A tyrosine on an exposed beta strand marks this site on an IclR-family transcriptional regulator from Haloterrigena turkmenica. An 82-residue minibinder pairs its third strand with that strand and lays its helix against a neighboring target helix.

Target sequence: MTLRQYTLIHASAVGKAVLAENPMEYVHDIIEGLRRHTQNTLTDRKTLLEELKKIREWGYATTDGESRDGIQAAARVVQGSNQGALGSISIYGPTYNFPSYEIVAETLLPAVDELEEEIRSRWKKEL

Starting binder: EKFTITIKMIEDDDDDGMGTLRVTVQGDGNLLFVMEVVLPSPYPDSKVFKKVRDFIFKLIKIEGGVDDVDVDDEEFDVEDDQ

Predicted starting complex, target first:
């Protein structure tokens, strides 16, 4: 994977969620530049790292027009058996129609938890 | 109000080994949101689809506050990967 594949990683909900799952020293190594995609894009390294801390505490990442004006998103990583990121679940849509983040969190987080349990159960059983 | 739910499996040919289940939710012809579930290929199984369906129905009920939801335009597609 090249560093150019990360140009939107700081501006998308999935990208920030993935970054938050990594040790901070590793994040420093893969963040070379923070390109601005919108007026809301996080382009300051300190600000991004503080956001990643919040994402770790909340259990999900959000964006508010950070990769595209007028689009909100929320995302959480789906954990694998070895504490690696296996995949993701995300929701995105127009800001004026987007559910409140509290409603998204109340539905997204349990859904990810259930999916992780199903995956762990199946992987152990089949191997 | 009437909700239209479109469910598609997207297979990625870029060799990252990931599959995407994309669910598009519309109300009265307007986009409300898109949900995407990204997992390694081959995508697990029909139980993942059922959990996604249940999650979508919960989100719609909370968002709209309606007692029933009509899924008339597209049936939930279950990929049989036996």
């Amino acid at each position: 994977m090249t560093l150019r594949q990360y140009t939107l990683i700081h501006a998308s909900a999935v990208g920030k969620a993935v970054l938050a799952e990594n040790p901070m020293e590793y994040v420093h190594d893969i963040i070379e530049g923070l390109r601005r995609h919108t007026q809301n894009t996080l382009t300051d390294r300190k600000t991004l790292l503080e956001e990643l801390k919040k994402i770790r505490e909340w259990g999900y990442a959000t964006t508010d027009g950070e990769s595209r004006d007028g689009i909100q998103a929320a995302a959480r990583v789906v954990q694998g058996s070895n504490q690696g990121a296996l995949g993701s679940i995300s929701i995105y849509g127009p800001t004026y129609n987007f559910p409140s983040y509290e409603i998204v969190a109340e539905t997204l987080l349990p859904a990810v938890d259930e999916l992780e349990e199903e995956i762990r159960s199946r992987w152990k059983k089949e191997l | 109000e009437k909700f239209t739910i479109t469910i598609k499996m997207i297979e990625d040919d870029d060799d990252d080994g990931m599959g995407t289940l994309r669910v598009t939710v519309q109300g009265d012809g307007n986009l409300l949101f898109v949900m995407e579930v990204v997992l390694p290929s081959p995508y697990p199984d029909s139980k993942v689809f059922k959990k996604v369906r249940d999650f979508i129905f919960k989100l719609i009920k909370i968002e709209g506050g309606v007692d029933d939801v009509d899924v008339d335009d597209e049936e939930f597609d279950v990929e049989d990967d036996q």

All structures and outcomes here are computed estimates, untested by experiment. The tyrosine is Tyr92; below, residues numbered 78 or higher are the target's, and the rest are the binder's unless marked otherwise. Each variant is built on and compared with the baseline, the best design so far, and its replacements carry forward only if it becomes the new baseline.

Problem: Val37 rests on Ile89, Val38 pairs backbones with Ser88, Lys47 lies against Glu118 and Arg122, and Leu59 meets Thr107. What does Val37Ala/Val38Met/Lys47Asp/Leu59Arg do?

Solution: Computed binding goes down. The binder shifts, and although Met38 and Arg59 keep their partners, Ala37 only grazes Ile89 and Asp47 disengages. Alanine is probably too short to cover that hydrophobic surface, though the blame may be shared.

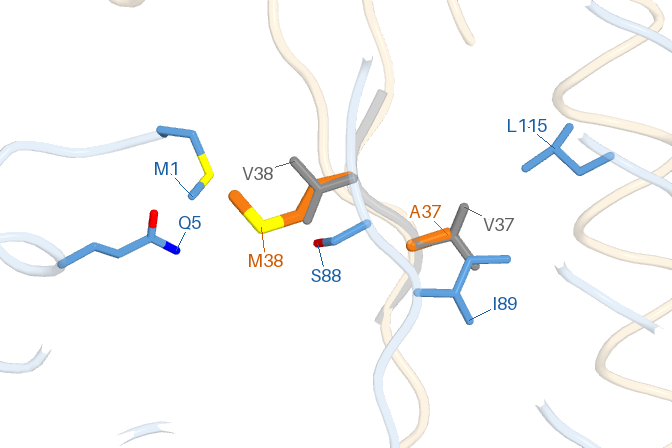
Val38Met/Val37Ala near Ser88 and Ile89, with old side chains gray, new ones orange and target residues blue. Each close-up shows one of several predicted models, with close polar atoms joined by dashes; a bond that most other predictions lack is treated as absent in the text.

Problem: Pro40 sits against Leu86, while Lys47 and Leu59 touch the target helix. How does Pro40Asp/Lys47Ser/Leu59Thr fare?

Solution: It underperforms badly in silico, and no reliable complex emerges. Short polar side chains may strip packing from strand and helix at once.

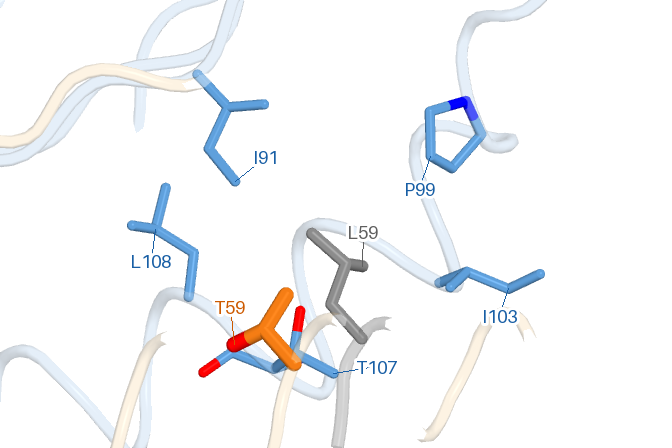
Leu59Thr near Ile91 and Thr107, overlaid on the baseline pose.

Problem: Phe55 contacts Ile91, Thr107, Leu108 and Ala111, Val38 pairs with Ser88, Glu63 brushes Asn97 and Pro99, and Lys8 has no steady partner. What follows from Lys8Glu/Val38Ile/Phe55Leu/Glu63Lys?

Solution: The modelled interaction gets stronger, and this becomes the baseline. Lys63 lies along Asn97 and Pro99 and donates a hydrogen bond to the Asn97 backbone, which a glutamate side chain cannot normally do. The smaller Leu55 yields Ile91 to Leu59, Ile38 keeps the pairing, and Glu8 stays clear. The new loop contact plausibly helps, but it is not tested alone.

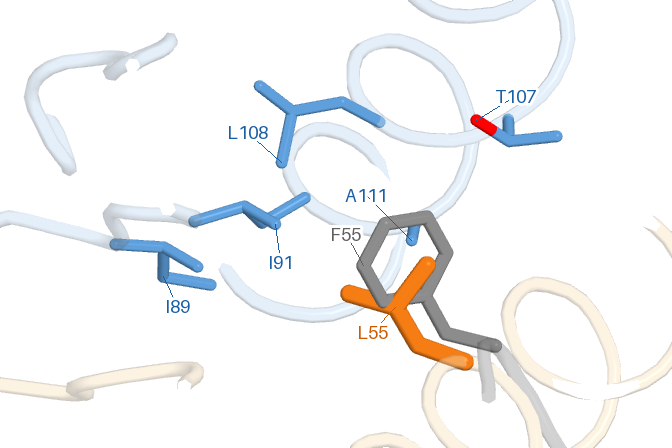
Phe55Leu among Ile91, Thr107, Leu108 and Ala111.

Problem: Val34 pairs with and leans on Tyr92, Lys47 touches Glu118, and Ile62 meets Ile103. Does Val34Asn/Lys47Trp/Ile62Met change anything?

Solution: Computed binding holds about level, so the baseline stays. Asn34 preserves the Tyr92 contacts, Trp47 spreads over Leu115, Glu118, Ile119 and Arg122, and Met62 adds Glu106 and Thr107. However, the binder shifts and Val48 loses Leu115, perhaps cancelling the benefit of the larger side chains.

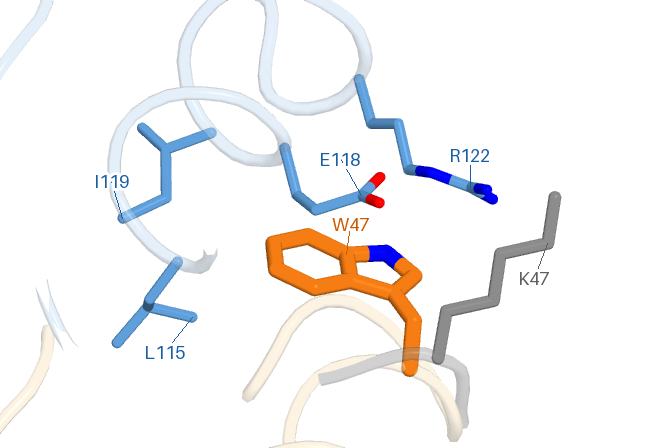
Lys47Trp beside Leu115, Glu118, Ile119 and Arg122.

Problem: Leu31 rests on Pro94, Leu32 skims the same region, Leu39 covers Val78 and Ile119, and Leu59 covers Ile91. Where does Leu31Ile/Leu32Val/Leu39Glu/Leu59Ala lead?

Solution: Computed binding drops sharply, leaving no dependable arrangement. Likely costs are a charge at 39, which must shed water to sit among hydrophobic residues, and the gap left by Ala59.

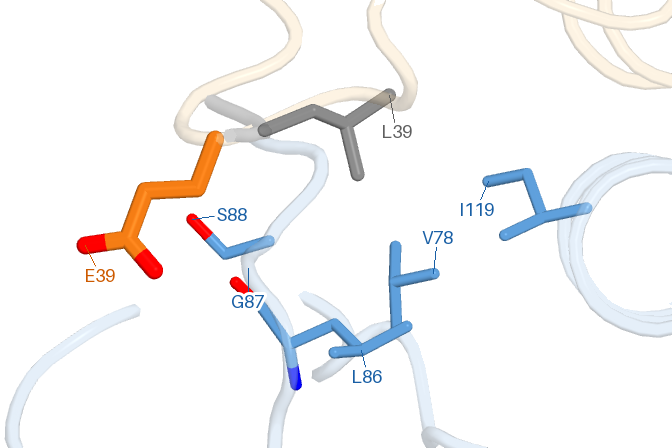
Leu39Glu near Val78, Leu86 and Ile119, overlaid on the baseline pose.

Problem: Phe33 presses on Ile91, whereas Met18 only skims Leu86 and Gly87, and Leu32 the Pro94 region. What about Met18Tyr/Leu32Tyr/Phe33Asn?

Solution: The modelled interaction gets much weaker, and the binder cannot be placed with confidence. Asparagine may be a poor cover for Ile91, although the bulky tyrosines could also interfere.

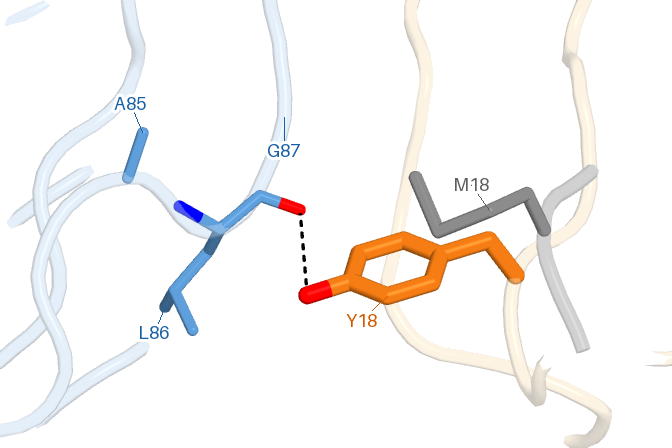
Met18Tyr near Ala85, Leu86 and Gly87.

Problem: Val34 engages Tyr92, Val37 meets Ile89, and Lys63 bonds to Asn97. What happens with Val34Thr/Val37Asn/Lys63Ala?

Solution: This variant falls far below the baseline in silico, with no trustworthy pose. Since position 34 accepts asparagine in an earlier variant, suspicion falls more on polarity against Ile89 and the missing lysine.

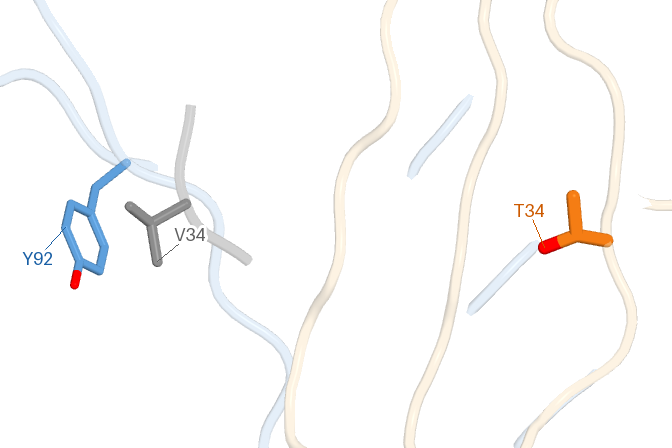
Val34Thr beside Tyr92, overlaid on the baseline pose.

Problem: Val48 touches Leu115 and Leu59 touches Ile91, with Met18 and Leu32 at the fringe. How does Met18Ile/Leu32Lys/Val48Thr/Leu59Tyr compare?

Solution: Computed binding goes down steeply, and the docking is uncertain. Tyrosine may crowd the space beside Ile91, while threonine would bring a hydroxyl to nonpolar Leu115.

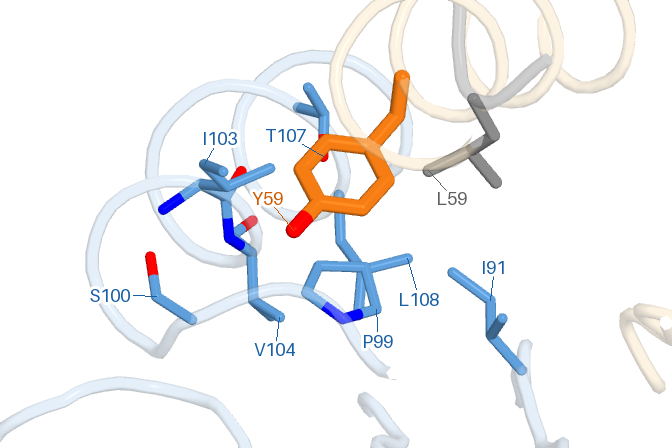
Leu59Tyr among Ile91, Ile103 and Thr107, overlaid on the baseline pose.

Problem: Met35 spans Ile89 and Ile91, Leu39 bridges Val78 and Ile119, and Lys63 holds Asn97. What comes of Met35Leu/Leu39Gln/Lys63Ser?

Solution: The modelled interaction weakens. Gln39 keeps Ile119 and hydrogen-bonds to Arg122 but leaves Val78, while Leu35 and Ser63 hardly reach the target. The new bond apparently cannot repay the lost packing and the lost bond to Asn97.

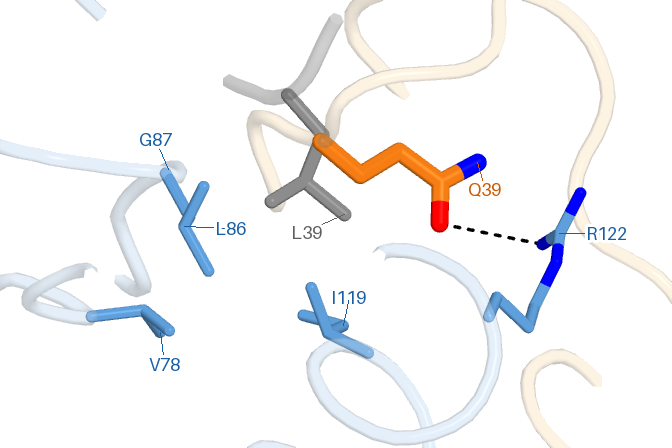
Leu39Gln near Val78, Ile119 and Arg122.

Problem: Glu36 bonds to Ser90 and Tyr92, Lys51 forms a salt bridge with Glu114, Leu59 covers Ile91, and Lys63 holds Asn97. What is the effect of Glu36Asp/Lys51Ala/Leu59Arg/Lys63Ala?

Solution: It underperforms in silico. Asp36 retains its bonds, but the alanines give up those of the lysines. In a shifted pose, Arg59 leaves Ile91 to pair with Glu114, and Leu55 loses Thr107 and Leu108. A relocated salt bridge seems no substitute for a well-seated helix.

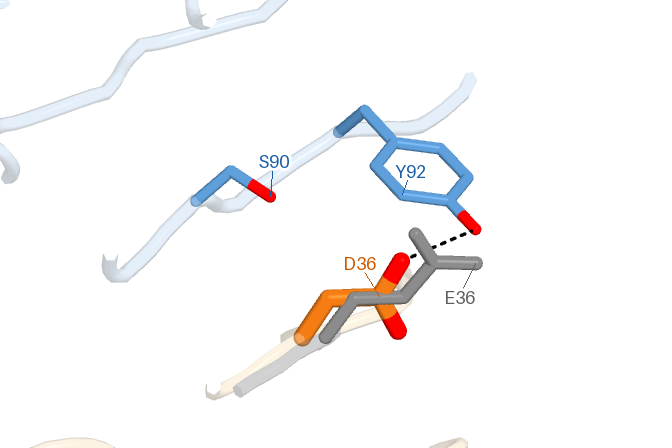
Glu36Asp beside Ser90 and Tyr92.

Problem: Arg22 grazes Tyr92, Phe33 meets Ile91, and Ile62 meets Ile103. Which way does Arg22Met/Phe33Ile/Ile62Tyr go?

Solution: Computed binding falls. Met22 remains peripheral, Ile33 adds Pro99, and Tyr62 adds a hydrogen bond to Glu106. Glu36 does lose Tyr92, but the contacts offer no clear explanation.

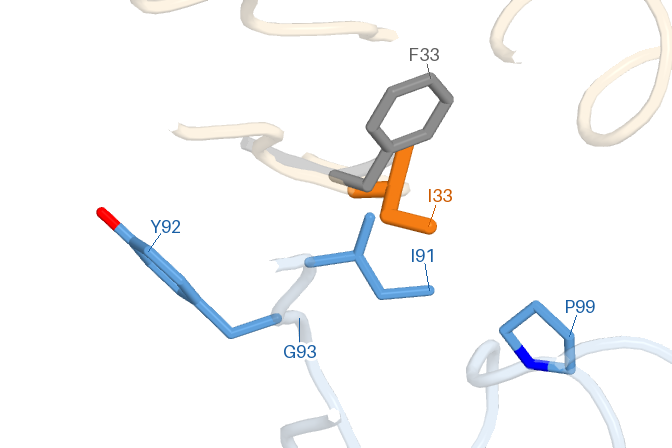
Phe33Ile near Ile91, Tyr92 and Pro99.

Problem: Met35 lies across Ile89 and Ile91; Asp13 and Ile56 make no lasting target contact. What does Asp13Gln/Met35Val/Ile56Val bring?

Solution: It outperforms the baseline in silico and takes its place. Val35 only brushes the target strand, and Gln13 and Val56 stay off the interface. Leu59 regains Thr107, but Phe33 loses Ile91, Leu55 loses Leu108, and Glu36 loses its hydrogen bond to Tyr92. Contacts do not explain the gain; valine's preference for strands might contribute.

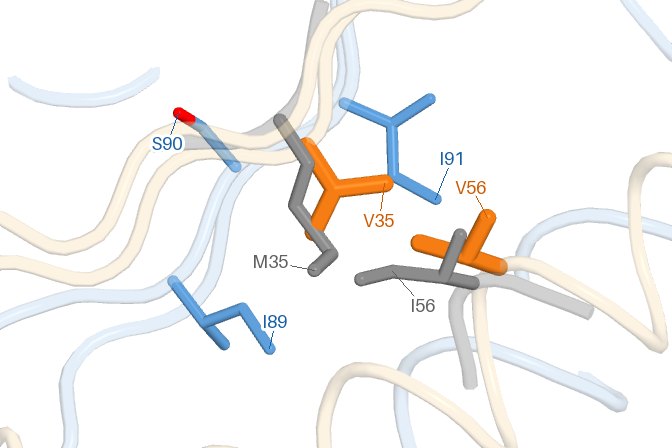
Met35Val/Ile56Val with Ile89, Ser90 and Ile91.

Problem: Tyr43 now nestles against Ile119, Arg122 and Trp123, hydrogen-bonding to the tryptophan. Pro40 meets Leu86, Lys58 meets Thr107, and Arg22 skims Tyr92. How does Arg22Met/Pro40Asp/Tyr43Asp/Lys58Val turn out?

Solution: The modelled interaction becomes far weaker. Met22 and Val58 keep similar contacts, and Asp40 even adds a backbone bond to Leu86. Yet Asp43 scarcely reaches Arg122, and Leu39 loses Val78 and Ile119. Removing the aromatic ring probably helps undo this hydrophobic cluster.

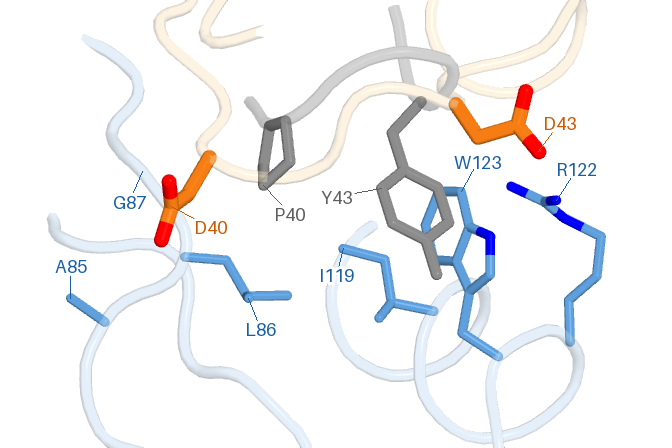
Tyr43Asp/Pro40Asp near Leu86, Ile119, Arg122 and Trp123.

Problem: Met18 touches the target's Met1, while Pro42 and Gly64 have no steady partners. Does Met18Arg/Pro42Glu/Gly64Leu matter?

Solution: Computed binding is essentially unchanged, and the baseline stands. Arg18 adds hydrogen bonds to the backbone of Ala85 and Leu86, Glu42 grazes Arg122, and Leu64 stays clear. Bonds at the rim may earn little because water competes for them.

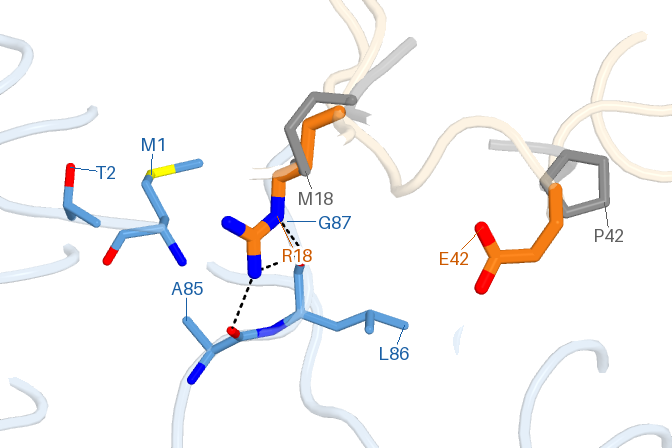
Met18Arg/Pro42Glu with target Met1, Ala85 and Leu86.

Problem: Glu36 pairs with Ser90 and leans on Tyr92, Lys47 touches Glu118, and Lys63 bonds to Asn97. What results from Glu36Val/Lys47Arg/Lys63Arg?

Solution: It roughly ties in silico and is not kept. Val36 preserves the contacts, and Arg63 still bonds to Asn97. Arg47 gains a salt bridge with Glu118, possibly offset by repulsion from nearby Arg122.

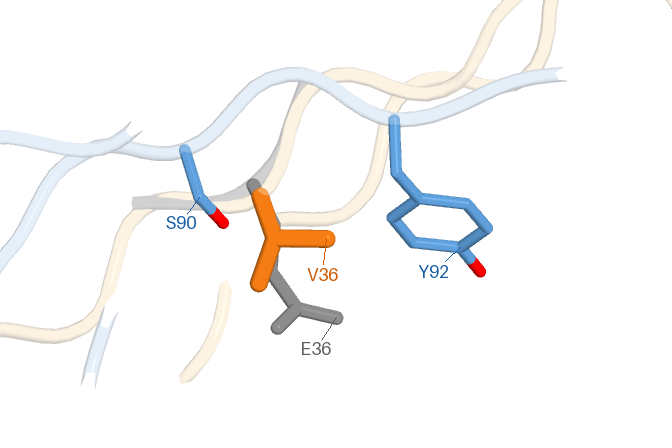
Glu36Val beside Ser90 and Tyr92.

Problem: Val35 brushes the target strand, Tyr43 holds the Trp123 patch, Leu55 meets Thr107 and Ala111, and Leu59 meets Ile91 and Thr107. What of Val35Ala/Tyr43Ala/Leu55Tyr/Leu59Lys?

Solution: Computed binding plunges, with no credible complex to inspect. Losing the ring at 43, enlarging 55 and putting a charge beside Ile91 could each contribute.

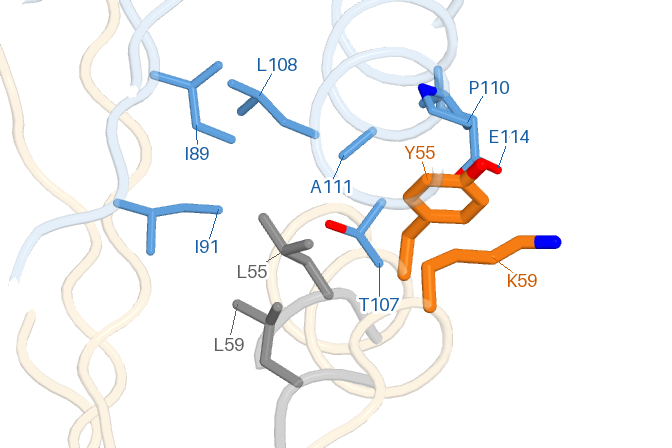
Leu55Tyr/Leu59Lys near Ile91, Thr107 and Ala111, overlaid on the baseline pose.

The best design overall combines Lys8Glu/Val38Ile/Phe55Leu/Glu63Lys with Asp13Gln/Met35Val/Ile56Val, and its modelled interaction is far stronger than the starting binder's.

Final binder: EKFTITIEMIEDQDDDGMGTLRVTVQGDGNLLFVVEVILPSPYPDSKVFKKVRDLVFKLIKIKGGVDDVDVDDEEFDVEDDQ

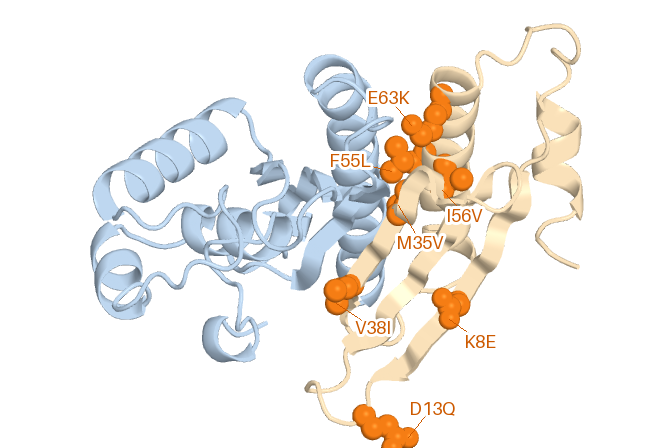
The final complex, with the target pale blue, the binder pale orange and side chains that differ from the start as orange spheres.

For this target, the predictions favor a strand whose positions 34, 36 and 38 pair with Tyr92, Ser90 and Ser88. These are backbone bonds, so the side chains have some freedom. Around them, the models prefer hydrophobic cover: Val37 on Ile89, Leu39 between Val78 and Ile119, Pro40 on Leu86, and aromatic Tyr43 against Trp123. On the helix they favor aliphatic residues at 48, 55, 59 and 62, and a long hydrogen-bond donor, lysine or arginine, at 63 for Asn97.

Because the replacements come in groups, single-position lessons remain inferences. Still, the predictions argue against polar residues at 33, 37 and 39, small ones at 43 and 63, and trading away Leu59. Extra polar bonds at the rim do not appear to make up for lost hydrophobic packing.